# Fitting a nanobody to a YdhG-like protein

The surface this nanobody covered on its target, a YdhG-like domain-containing protein, was a patchwork of strands and loops. It offered aromatic rings, small hydrophobic side chains, a few positive charges and exposed backbone. Nothing was tested at the bench: all structures and effects on binding here were computed.

Target sequence: MAATPISVDAYLAEQPEATRAVLQRIRETIHRVLPETGEKISYAIPAVTLDGRAFMSFAGWKAHVSVYPVPEGDEAFDRAVEPYRSGRGTLKFPLGEPIPYDLIAQAAVRLAERERDR

Starting nanobody: QVQLAESGGGLVQPGGSLRLSCSASGGTDDILLMGWYRQAPGKQRELVASIFMEDGDKTNYADSVKGRFTISRDNVEKRVYLEMNNLKPEDTAVYYCNAPVNFRDYWGQGTQVTVSS

Predicted starting complex, target first:
Amino acid sequence: MAATPISVDAYLAEQPEATRAVLQRIRETIHRVLPETGEKISYAIPAVTLDGRAFMSFAGWKAHVSVYPVPEGDEAFDRAVEPYRSGRGTLKFPLGEPIPYDLIAQAAVRLAERERDR
Amino acid sequence: QVQLAESGGGLVQPGGSLRLSCSASGGTDDILLMGWYRQAPGKQRELVASIFMEDGDKTNYADSVKGRFTISRDNVEKRVYLEMNNLKPEDTAVYYCNAPVNFRDYWGQGTQVTVSS
Repeated sequence: MAATPISVDAYLAEQPEATRAVLQRIRETIHRVLPETGEKISYAIPAVTLDGRAFMSFAGWKAHVSVYPVPEGDEAFDRAVEPYRSGRGTLKFPLGEPIPYDLIAQAAVRLAERERDR
Repeated sequence: QVQLAESGGGLVQPGGSLRLSCSASGGTDDILLMGWYRQAPGKQRELVASIFMEDGDKTNYADSVKGRFTISRDNVEKRVYLEMNNLKPEDTAVYYCNAPVNFRDYWGQGTQVTVSS
């Protein structure tokens, strides 16, 4: 029964080591490809922001990490994310398998483009 | 789009108990967490309790209800429950079920809880 974390650093500190390492790399990858982005806690999990507005979030669970939401893309992108799709708006990545950081980066770029066009 | 339906509100004496229930339907696979907010007359809506659908051990409670209220969920049926014990007059409010999806909050219509002698 943990309180809502006050920062992304606080959220990550509460995660098991293997999960924390994956989430930290997701965080770093997104900021690397989108250096203008910030971060905050939204709905008790980390969110990536443009000008303070959340457009993407990620979280760790018992056996996987998740990314929200799933952007629209071209046919190749849509095909690449399909193995990870859960429902309409969730990508799930099992912790026991290689994590496709490049694909997550592609999702982040597409979501940022969508957010900028608002 | 998600629809939420609450039940279980009512009138109860101080020290009594109530159990609220909320069911979600429509696009429910993407619900990150479900929870309860409450709003008393003249006050802002405030979080009471929330629970992650993926991990029922990950909960959050307002300080004013800790030790008295318990949130739980059924991730298969997409239901959330709030067991309210040792109710006090200050718990009187309309209680709303909440479920965020893709940074958008969905709300039920609310259920009245009244704690009075």

Residues are numbered sequentially along each chain, not by an antibody scheme. A script chose the swaps, always in the nanobody, and built each candidate from the best design so far.

## Candidate 1

Phenylalanine 52 went to leucine and asparagine 102 to phenylalanine. Phe52, in CDR2, had rested against the target's Ala44, Ile45 and Trp61, while Asn102, in CDR3, touched its Pro69.

The complex was predicted to hold less tightly than the starting one, which stayed the best design so far. Phe102 added the target's Tyr68 and Gly89, but Leu52 kept only Trp61. The smaller leucine may have left that hydrophobic patch underfilled.

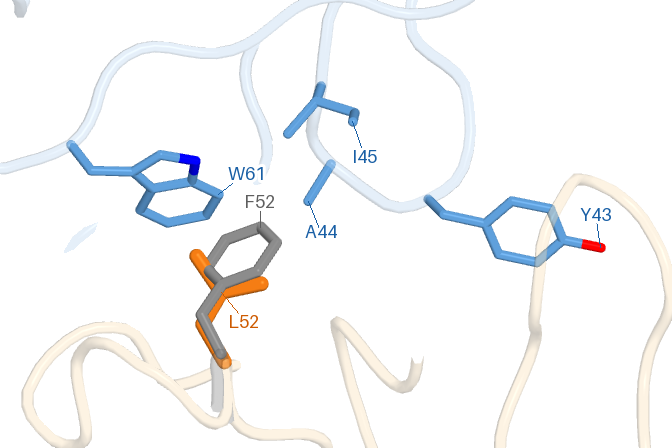
Phenylalanine 52 to leucine near the target's Ala44, Ile45 and Trp61, with the old side chain gray, the new one orange and target residues blue. Throughout, dashed lines are the polar contacts of just the one model drawn; the text goes by what most predictions agree on, which may be fewer bonds.

## Candidate 2

Leucine 32 became isoleucine and threonine 59 became tryptophan. Leu32, in CDR1, had touched the target's Ile45, Trp61 and Tyr68; Thr59, in CDR2, only grazed its Met1 and Ala2.

Computed binding was about unchanged, and neither swap was kept. Ile32 retained just Tyr68, Trp59 merely brushed Met1, and the nanobody's Asp30 lost the target's Arg88. The contacts did not explain why these losses cost so little.

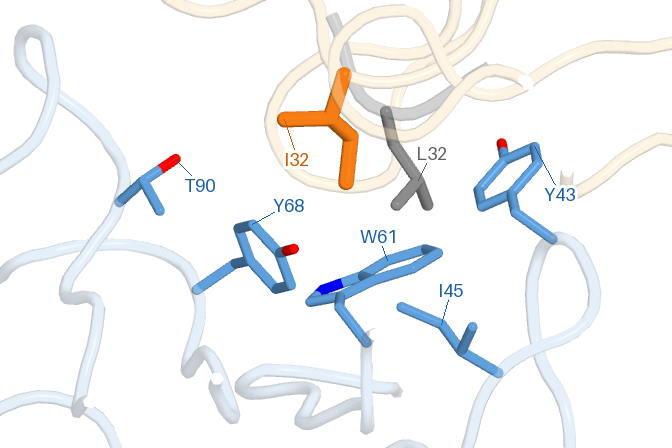
Leucine 32 to isoleucine near the target's Ile45, Trp61 and Tyr68.

## Candidate 3

Leucine 32 left its hydrophobic contacts in a swap to glutamine, and glutamate 54 went to arginine. Glu54, in CDR2, had lain against the target's Trp61 and His64 and formed a salt bridge with its Lys92.

The prediction suggested a neutral change, so the starting design stayed. The nanobody shifted, leaving Arg54 without the bridge. New hydrogen bonds, from Gln32 to the target's Thr90 and from the nanobody's Asp55 to the target's His64, Ser66 and Tyr68, may have compensated.

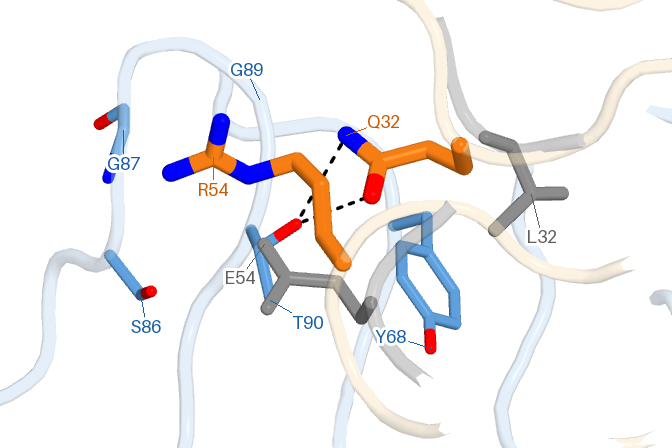
Glutamate 54 to arginine and leucine 32 to glutamine, with the old binder laid onto the new pose by the target's Tyr68, Gly87 and Thr90.

## Candidate 4

Glutamate 54, partner of the target's Lys92, went to methionine, as did asparagine 102, beside the target's Pro69.

My reading of the prediction was that the pair weakened binding, and it was dropped. Met54 kept Trp61 but lost His64 and the salt bridge, while Met102 reached nothing new. This time the missing charge pair apparently went uncompensated.

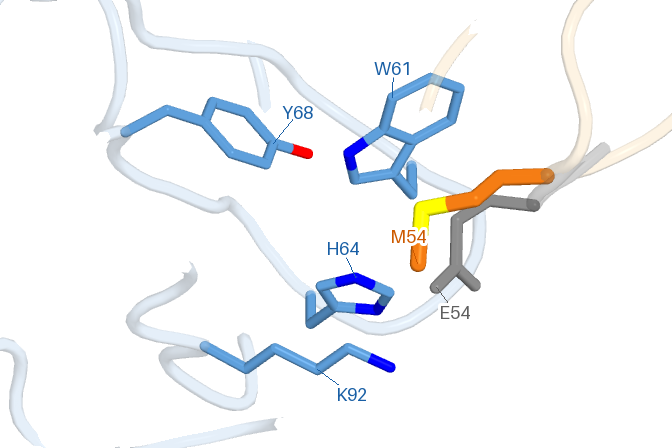
Glutamate 54 to methionine near the target's Trp61, His64 and Lys92.

## Candidate 5

In CDR3, asparagine 102 became valine and phenylalanine 103 became leucine. Asn102 had touched the target's Pro69, and Phe103 had spanned its strand from Ala54 to Ser57.

With these swaps, binding was expected to weaken sharply, so neither stayed. Val102 traded Pro69 for Tyr68, and Leu103 reached only Ala54. A broad, flat ring probably covered that strand better than a branched chain could.

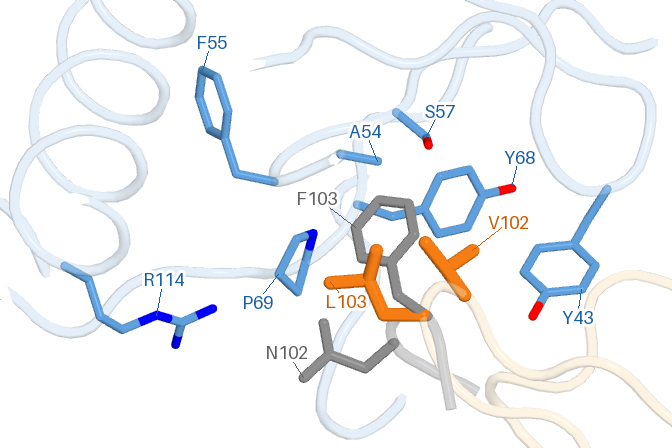
Phenylalanine 103 to leucine and asparagine 102 to valine near the target's Ala54, Phe55, Ser57, Tyr68 and Pro69.

## Candidate 6

Aspartate 29 and asparagine 102 each went to phenylalanine. Asp29, in CDR1, had skimmed the target's Gly87, and Asn102 had met its Pro69.

This candidate was predicted to underperform the starting design and was set aside. Phe29 leaned on the target's Arg88, and Phe102 on Pro69 and Gly89. The contacts gave no clear reason, though losing a negative charge near an arginine may have mattered.

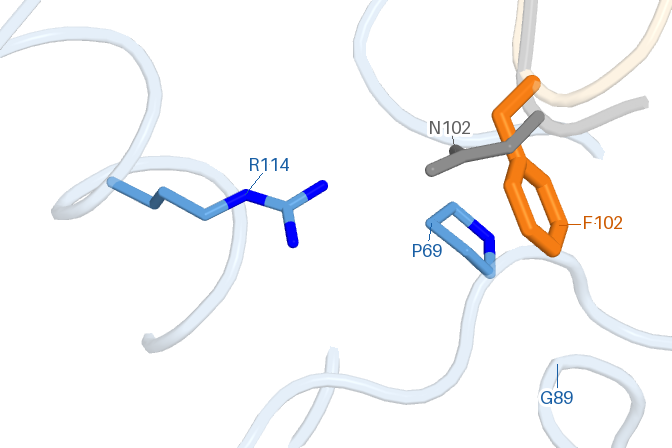
Asparagine 102 to phenylalanine near the target's Pro69 and Gly89.

## Candidate 7

Glutamate 54 went to valine and proline 100 to phenylalanine. Glu54 had paired with the target's Lys92, while Pro100, in CDR3, sat against its Tyr43.

The modelled complex was far weaker, and the starting design stood. No reliable binding arrangement emerged, so there were no new contacts to read. Losing both the charge and proline's constraint on the loop could have been responsible.

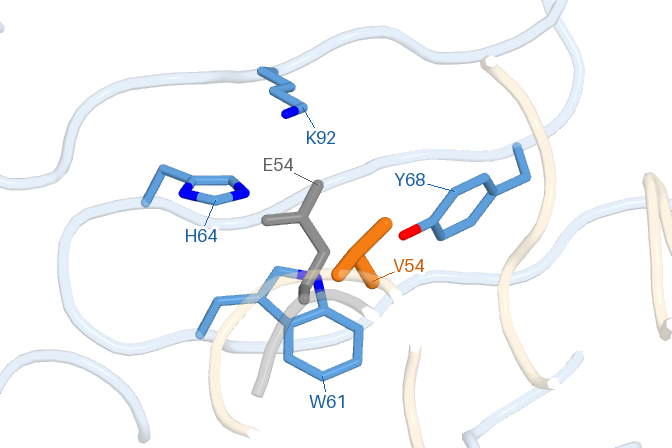
Glutamate 54 to valine, laid onto the earlier design's pose near the target's Trp61, His64 and Lys92.

## Candidate 8

Valine 101 became isoleucine and asparagine 102 became phenylalanine. Val101, in CDR3, had no lasting target contact; Asn102 touched the target's Pro69.

Computed binding was tighter, making this the best design so far. Phe102 lay across the target's Tyr68, Pro69 and Gly89, the nanobody's Asp30 gained the target's Gly87, and Ile101 made no steady contact. The ring plausibly suited that tyrosine and proline surface, but it had also appeared in candidates 1 and 6, so the credit belonged to the pair.

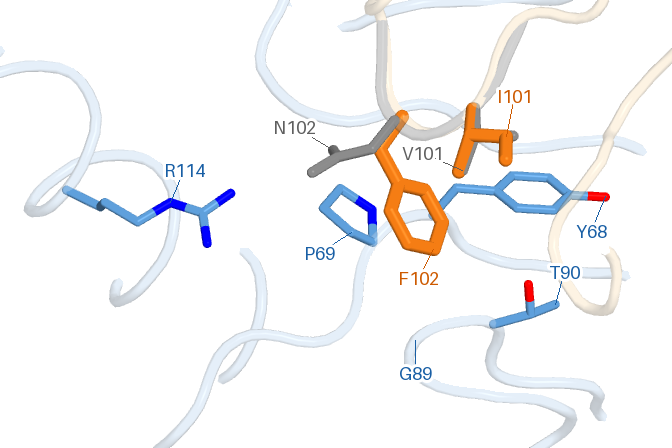
Asparagine 102 to phenylalanine and valine 101 to isoleucine near the target's Tyr68, Pro69 and Gly89.

## Candidate 9

Leucine 32 went to proline and phenylalanine 52 to tyrosine. Both had touched the target's Ile45 and Trp61, with Leu32 also reaching Tyr68 and Phe52 reaching Ala44.

The prediction pointed to a much poorer binder, and the pair was discarded. Pro32 lost Tyr68, and Tyr52 lost Ile45 while hydrogen bonding to the backbone of Ala44. That bond evidently did not repay the lost packing or any strain from proline.

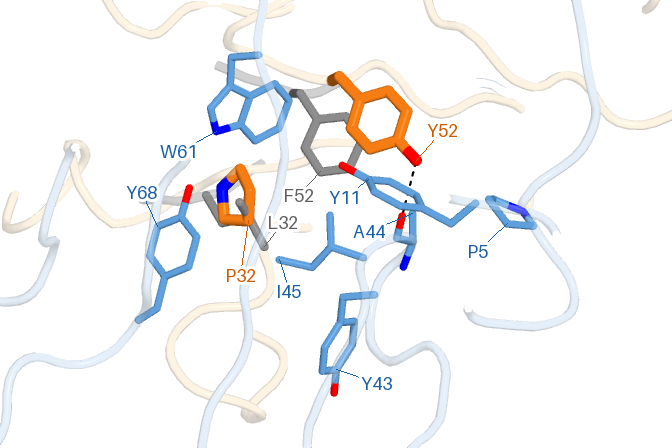
Phenylalanine 52 to tyrosine and leucine 32 to proline near the target's Ala44, Ile45, Trp61 and Tyr68.

## Candidate 10

Aspartate 29, now resting on the target's Gly87, became threonine. Phenylalanine 52, on the target's Ala44, Ile45 and Trp61, became leucine.

I took the prediction to mean far weaker binding, and neither swap was kept. Thr29 had no steady partner, Leu52 again held only Trp61, and the nanobody's Leu32 lost the target's Ile45 and Trp61. The ring at 52 may have supported its neighbor's packing too.

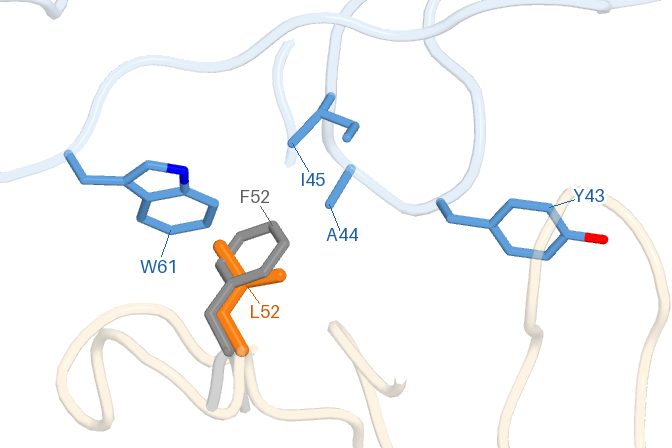
Phenylalanine 52 to leucine near the target's Tyr43, Ala44, Ile45 and Trp61.

## Candidate 11

Leucine 33 went to glutamine and aspartate 57 to glycine. Leu33, in CDR1, had leaned on the target's Tyr43, while Asp57, in CDR2, had no stable contact.

With both applied, binding was expected to strengthen, and this became the best design so far. Gln33 hydrogen bonded to the backbone of Tyr43, which leucine's side chain cannot do. Gly57 had no steady partner, but may have let its loop adjust, since the nanobody's Asp55 now bonded to the backbone of the target's Lys62.

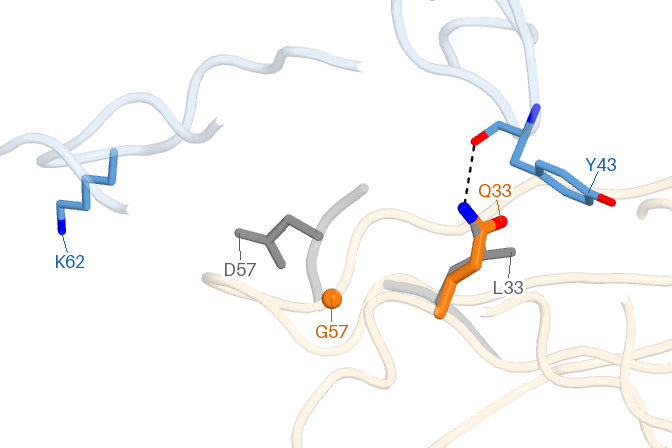
Leucine 33 to glutamine and aspartate 57 to glycine near the target's Tyr43 and Lys62.

## Candidate 12

Aspartate 30 became histidine and proline 100 became isoleucine. Asp30, in CDR1, had hydrogen bonded to the target's Thr90 and the backbone of its Arg88 and Gly89; Pro100 touched its Tyr43.

The candidate was predicted to fall far short of the best design so far and was dropped. Ile100 still met Tyr43, but His30 only grazed Gly89, and the nanobody's Asp55 lost the target's Lys62. A compact carboxylate can accept several hydrogen bonds from a loop, which histidine probably could not reproduce.

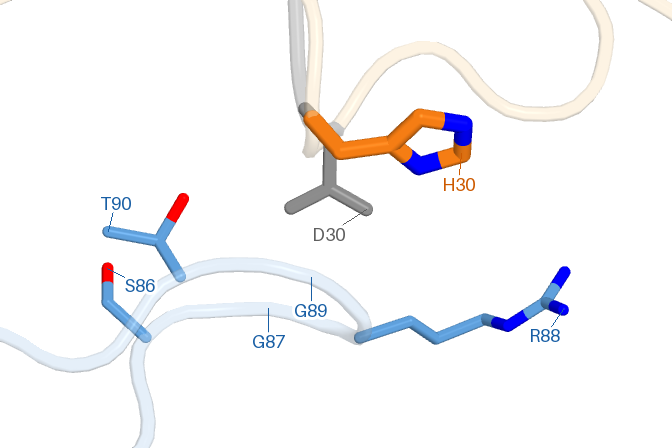
Aspartate 30 to histidine near the target's loop from Ser86 to Thr90.

## Candidate 13

Phenylalanine 52, on the target's Ala44, Ile45 and Trp61, went to glutamate. Glycine 57, with no steady contact, returned to aspartate.

The complex was predicted to hold far less tightly, so both swaps were left behind. Asp57 formed a salt bridge with the target's Lys62, but Glu52 kept only Trp61. Placing a charge on a hydrophobic patch likely cost more than the bridge returned.

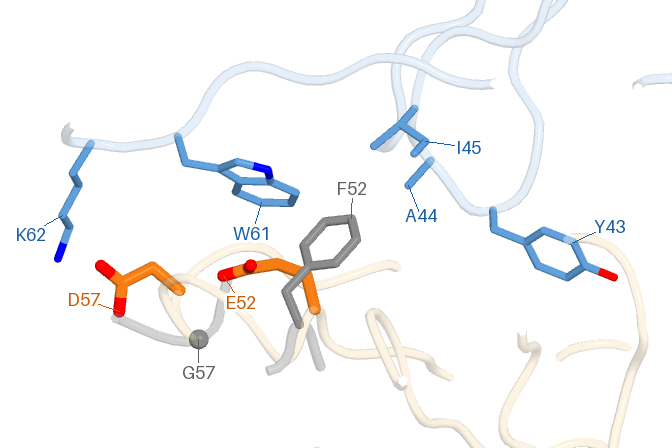
Phenylalanine 52 to glutamate and glycine 57 to aspartate near the target's Ala44, Ile45, Trp61 and Lys62.

## Candidate 14

Isoleucine 101 reverted to valine and phenylalanine 102 to asparagine. Ile101 had lacked a steady partner, while Phe102 covered the target's Tyr68, Pro69 and Gly89.

Computed binding weakened, so Ile101 and Phe102 stayed. Asn102 hardly reached Pro69, and the nanobody's Asp30 lost its hydrogen bond to the target's Thr90. This supported candidate 8's pair without separating its members.

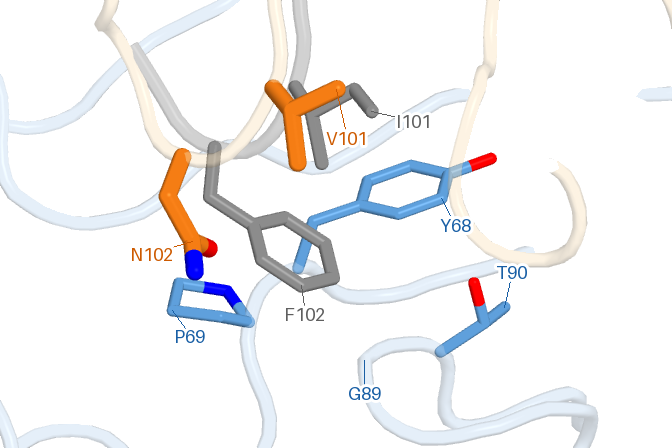
Phenylalanine 102 to asparagine and isoleucine 101 to valine near the target's Tyr68, Pro69, Gly89 and Thr90.

## Candidate 15

Leucine 32 went to isoleucine and threonine 59 to tryptophan, as in candidate 2. Leu32 now touched the target's Trp61 and Tyr68, and Thr59 had no lasting contact.

The prediction indicated a better binder, and it became the best design so far. Ile32 kept only Tyr68, while Trp59 settled against the target's Met1. The nanobody's Asp30 gained a hydrogen bond to the backbone of the target's Thr90, and Asp55 now met the target's Lys62 backbone to backbone. Since this pair had been neutral earlier, its value probably depended on the intervening swaps.

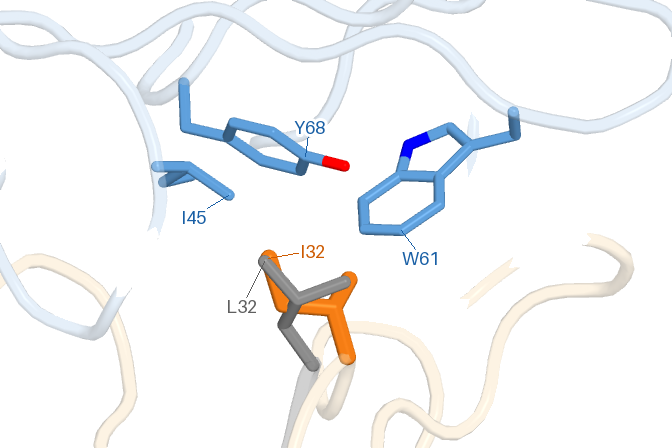
Leucine 32 to isoleucine near the target's Ile45, Trp61 and Tyr68.

## Candidate 16

Glycine 57 became glutamine and phenylalanine 102 became tyrosine. Gly57 had brushed the target's Trp61, and Phe102 lay on its Tyr68, Pro69 and Gly89.

As I read the prediction, binding weakened greatly, and neither swap stayed. Gln57 still only brushed Trp61, Tyr102 kept just Pro69, and the nanobody's Asp29 and Asp30 loosened from the target's loop at Gly87. The added hydroxyl may have fitted poorly, though losing glycine's flexibility could also have hurt.

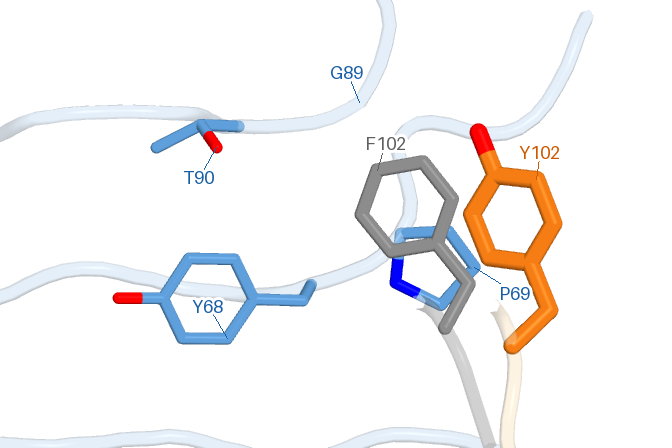
Phenylalanine 102 to tyrosine near the target's Tyr68, Pro69 and Gly89.

## Candidate 17

Aspartate 29 went to isoleucine and tryptophan 59 to tyrosine. Asp29 had rested on the target's Gly87, and Trp59 on its Met1.

With these swaps, binding was expected to weaken, and they were dropped. Ile29 found no steady partner, and Tyr59 only skimmed Met1 and Ala2. Either loss could have contributed, the smaller ring perhaps lacking tryptophan's reach.

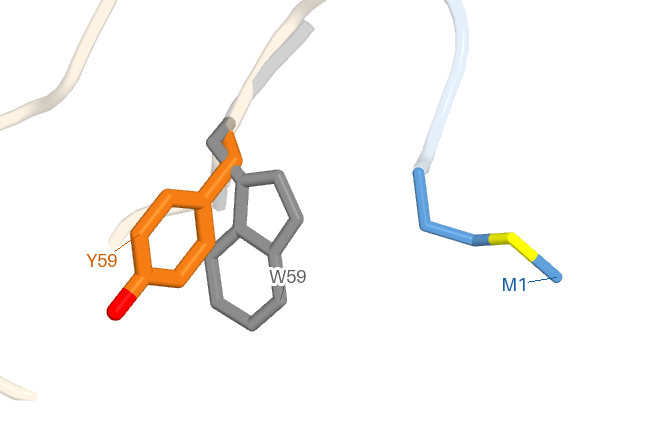
Tryptophan 59 to tyrosine near the target's Met1.

## What this target wants

Candidate 15 was the best overall, with a confidently modelled interface and far better predicted binding than the start. It carried Ile32, Gln33, Gly57, Trp59, Ile101 and Phe102.

Final nanobody: QVQLAESGGGLVQPGGSLRLSCSASGGTDDIIQMGWYRQAPGKQRELVASIFMEDGGKWNYADSVKGRFTISRDNVEKRVYLEMNNLKPEDTAVYYCNAPIFFRDYWGQGTQVTVSS

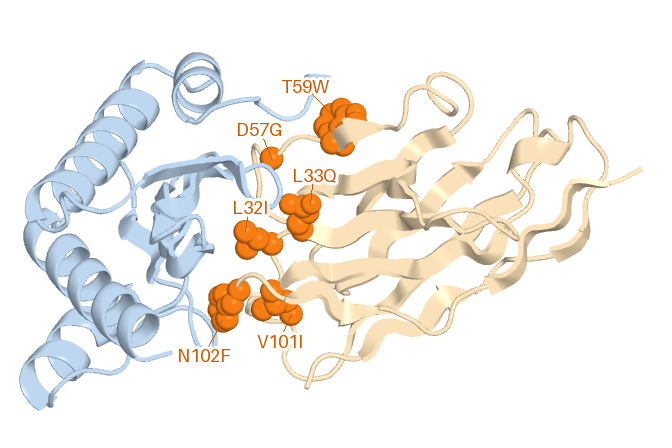
The final complex, with the target pale blue, the nanobody pale orange and side chains that differ from the start as orange spheres.

Swaps always came in pairs, so preferences at single positions remained inferences. The predictions favored phenylalanine at three nanobody positions: 52 on the target's Ala44, Ile45 and Trp61, 103 along its strand from Ala54 to Ser57, and 102, accompanied by Ile101, on its Tyr68 and Pro69. Smaller hydrophobic contacts came from Ile32 on the target's Tyr68, Pro100 on its Tyr43 and Trp59 on its Met1.

Around these, the predictions favored polar groups matched to the target's backbone: Asp30, beside Asp29, at the loop from Gly87 to Thr90, Gln33 at Tyr43, and Asp55, with glycine nearby at 57, at Lys62. Glu54 paired with the target's Lys92, though a shifted pose did without that bridge. Untested contacts included the nanobody's Lys58, Asn60 and Asp105 with the target's Glu14, Thr4 and Tyr43, respectively.

The predictions argued against shrinking the three phenylalanines, adding a hydroxyl at 52 or 102, or putting a charge at 52. They also disfavored hydrophobic residues at 54, proline at 32, and replacing Asp29, Asp30 or Pro100.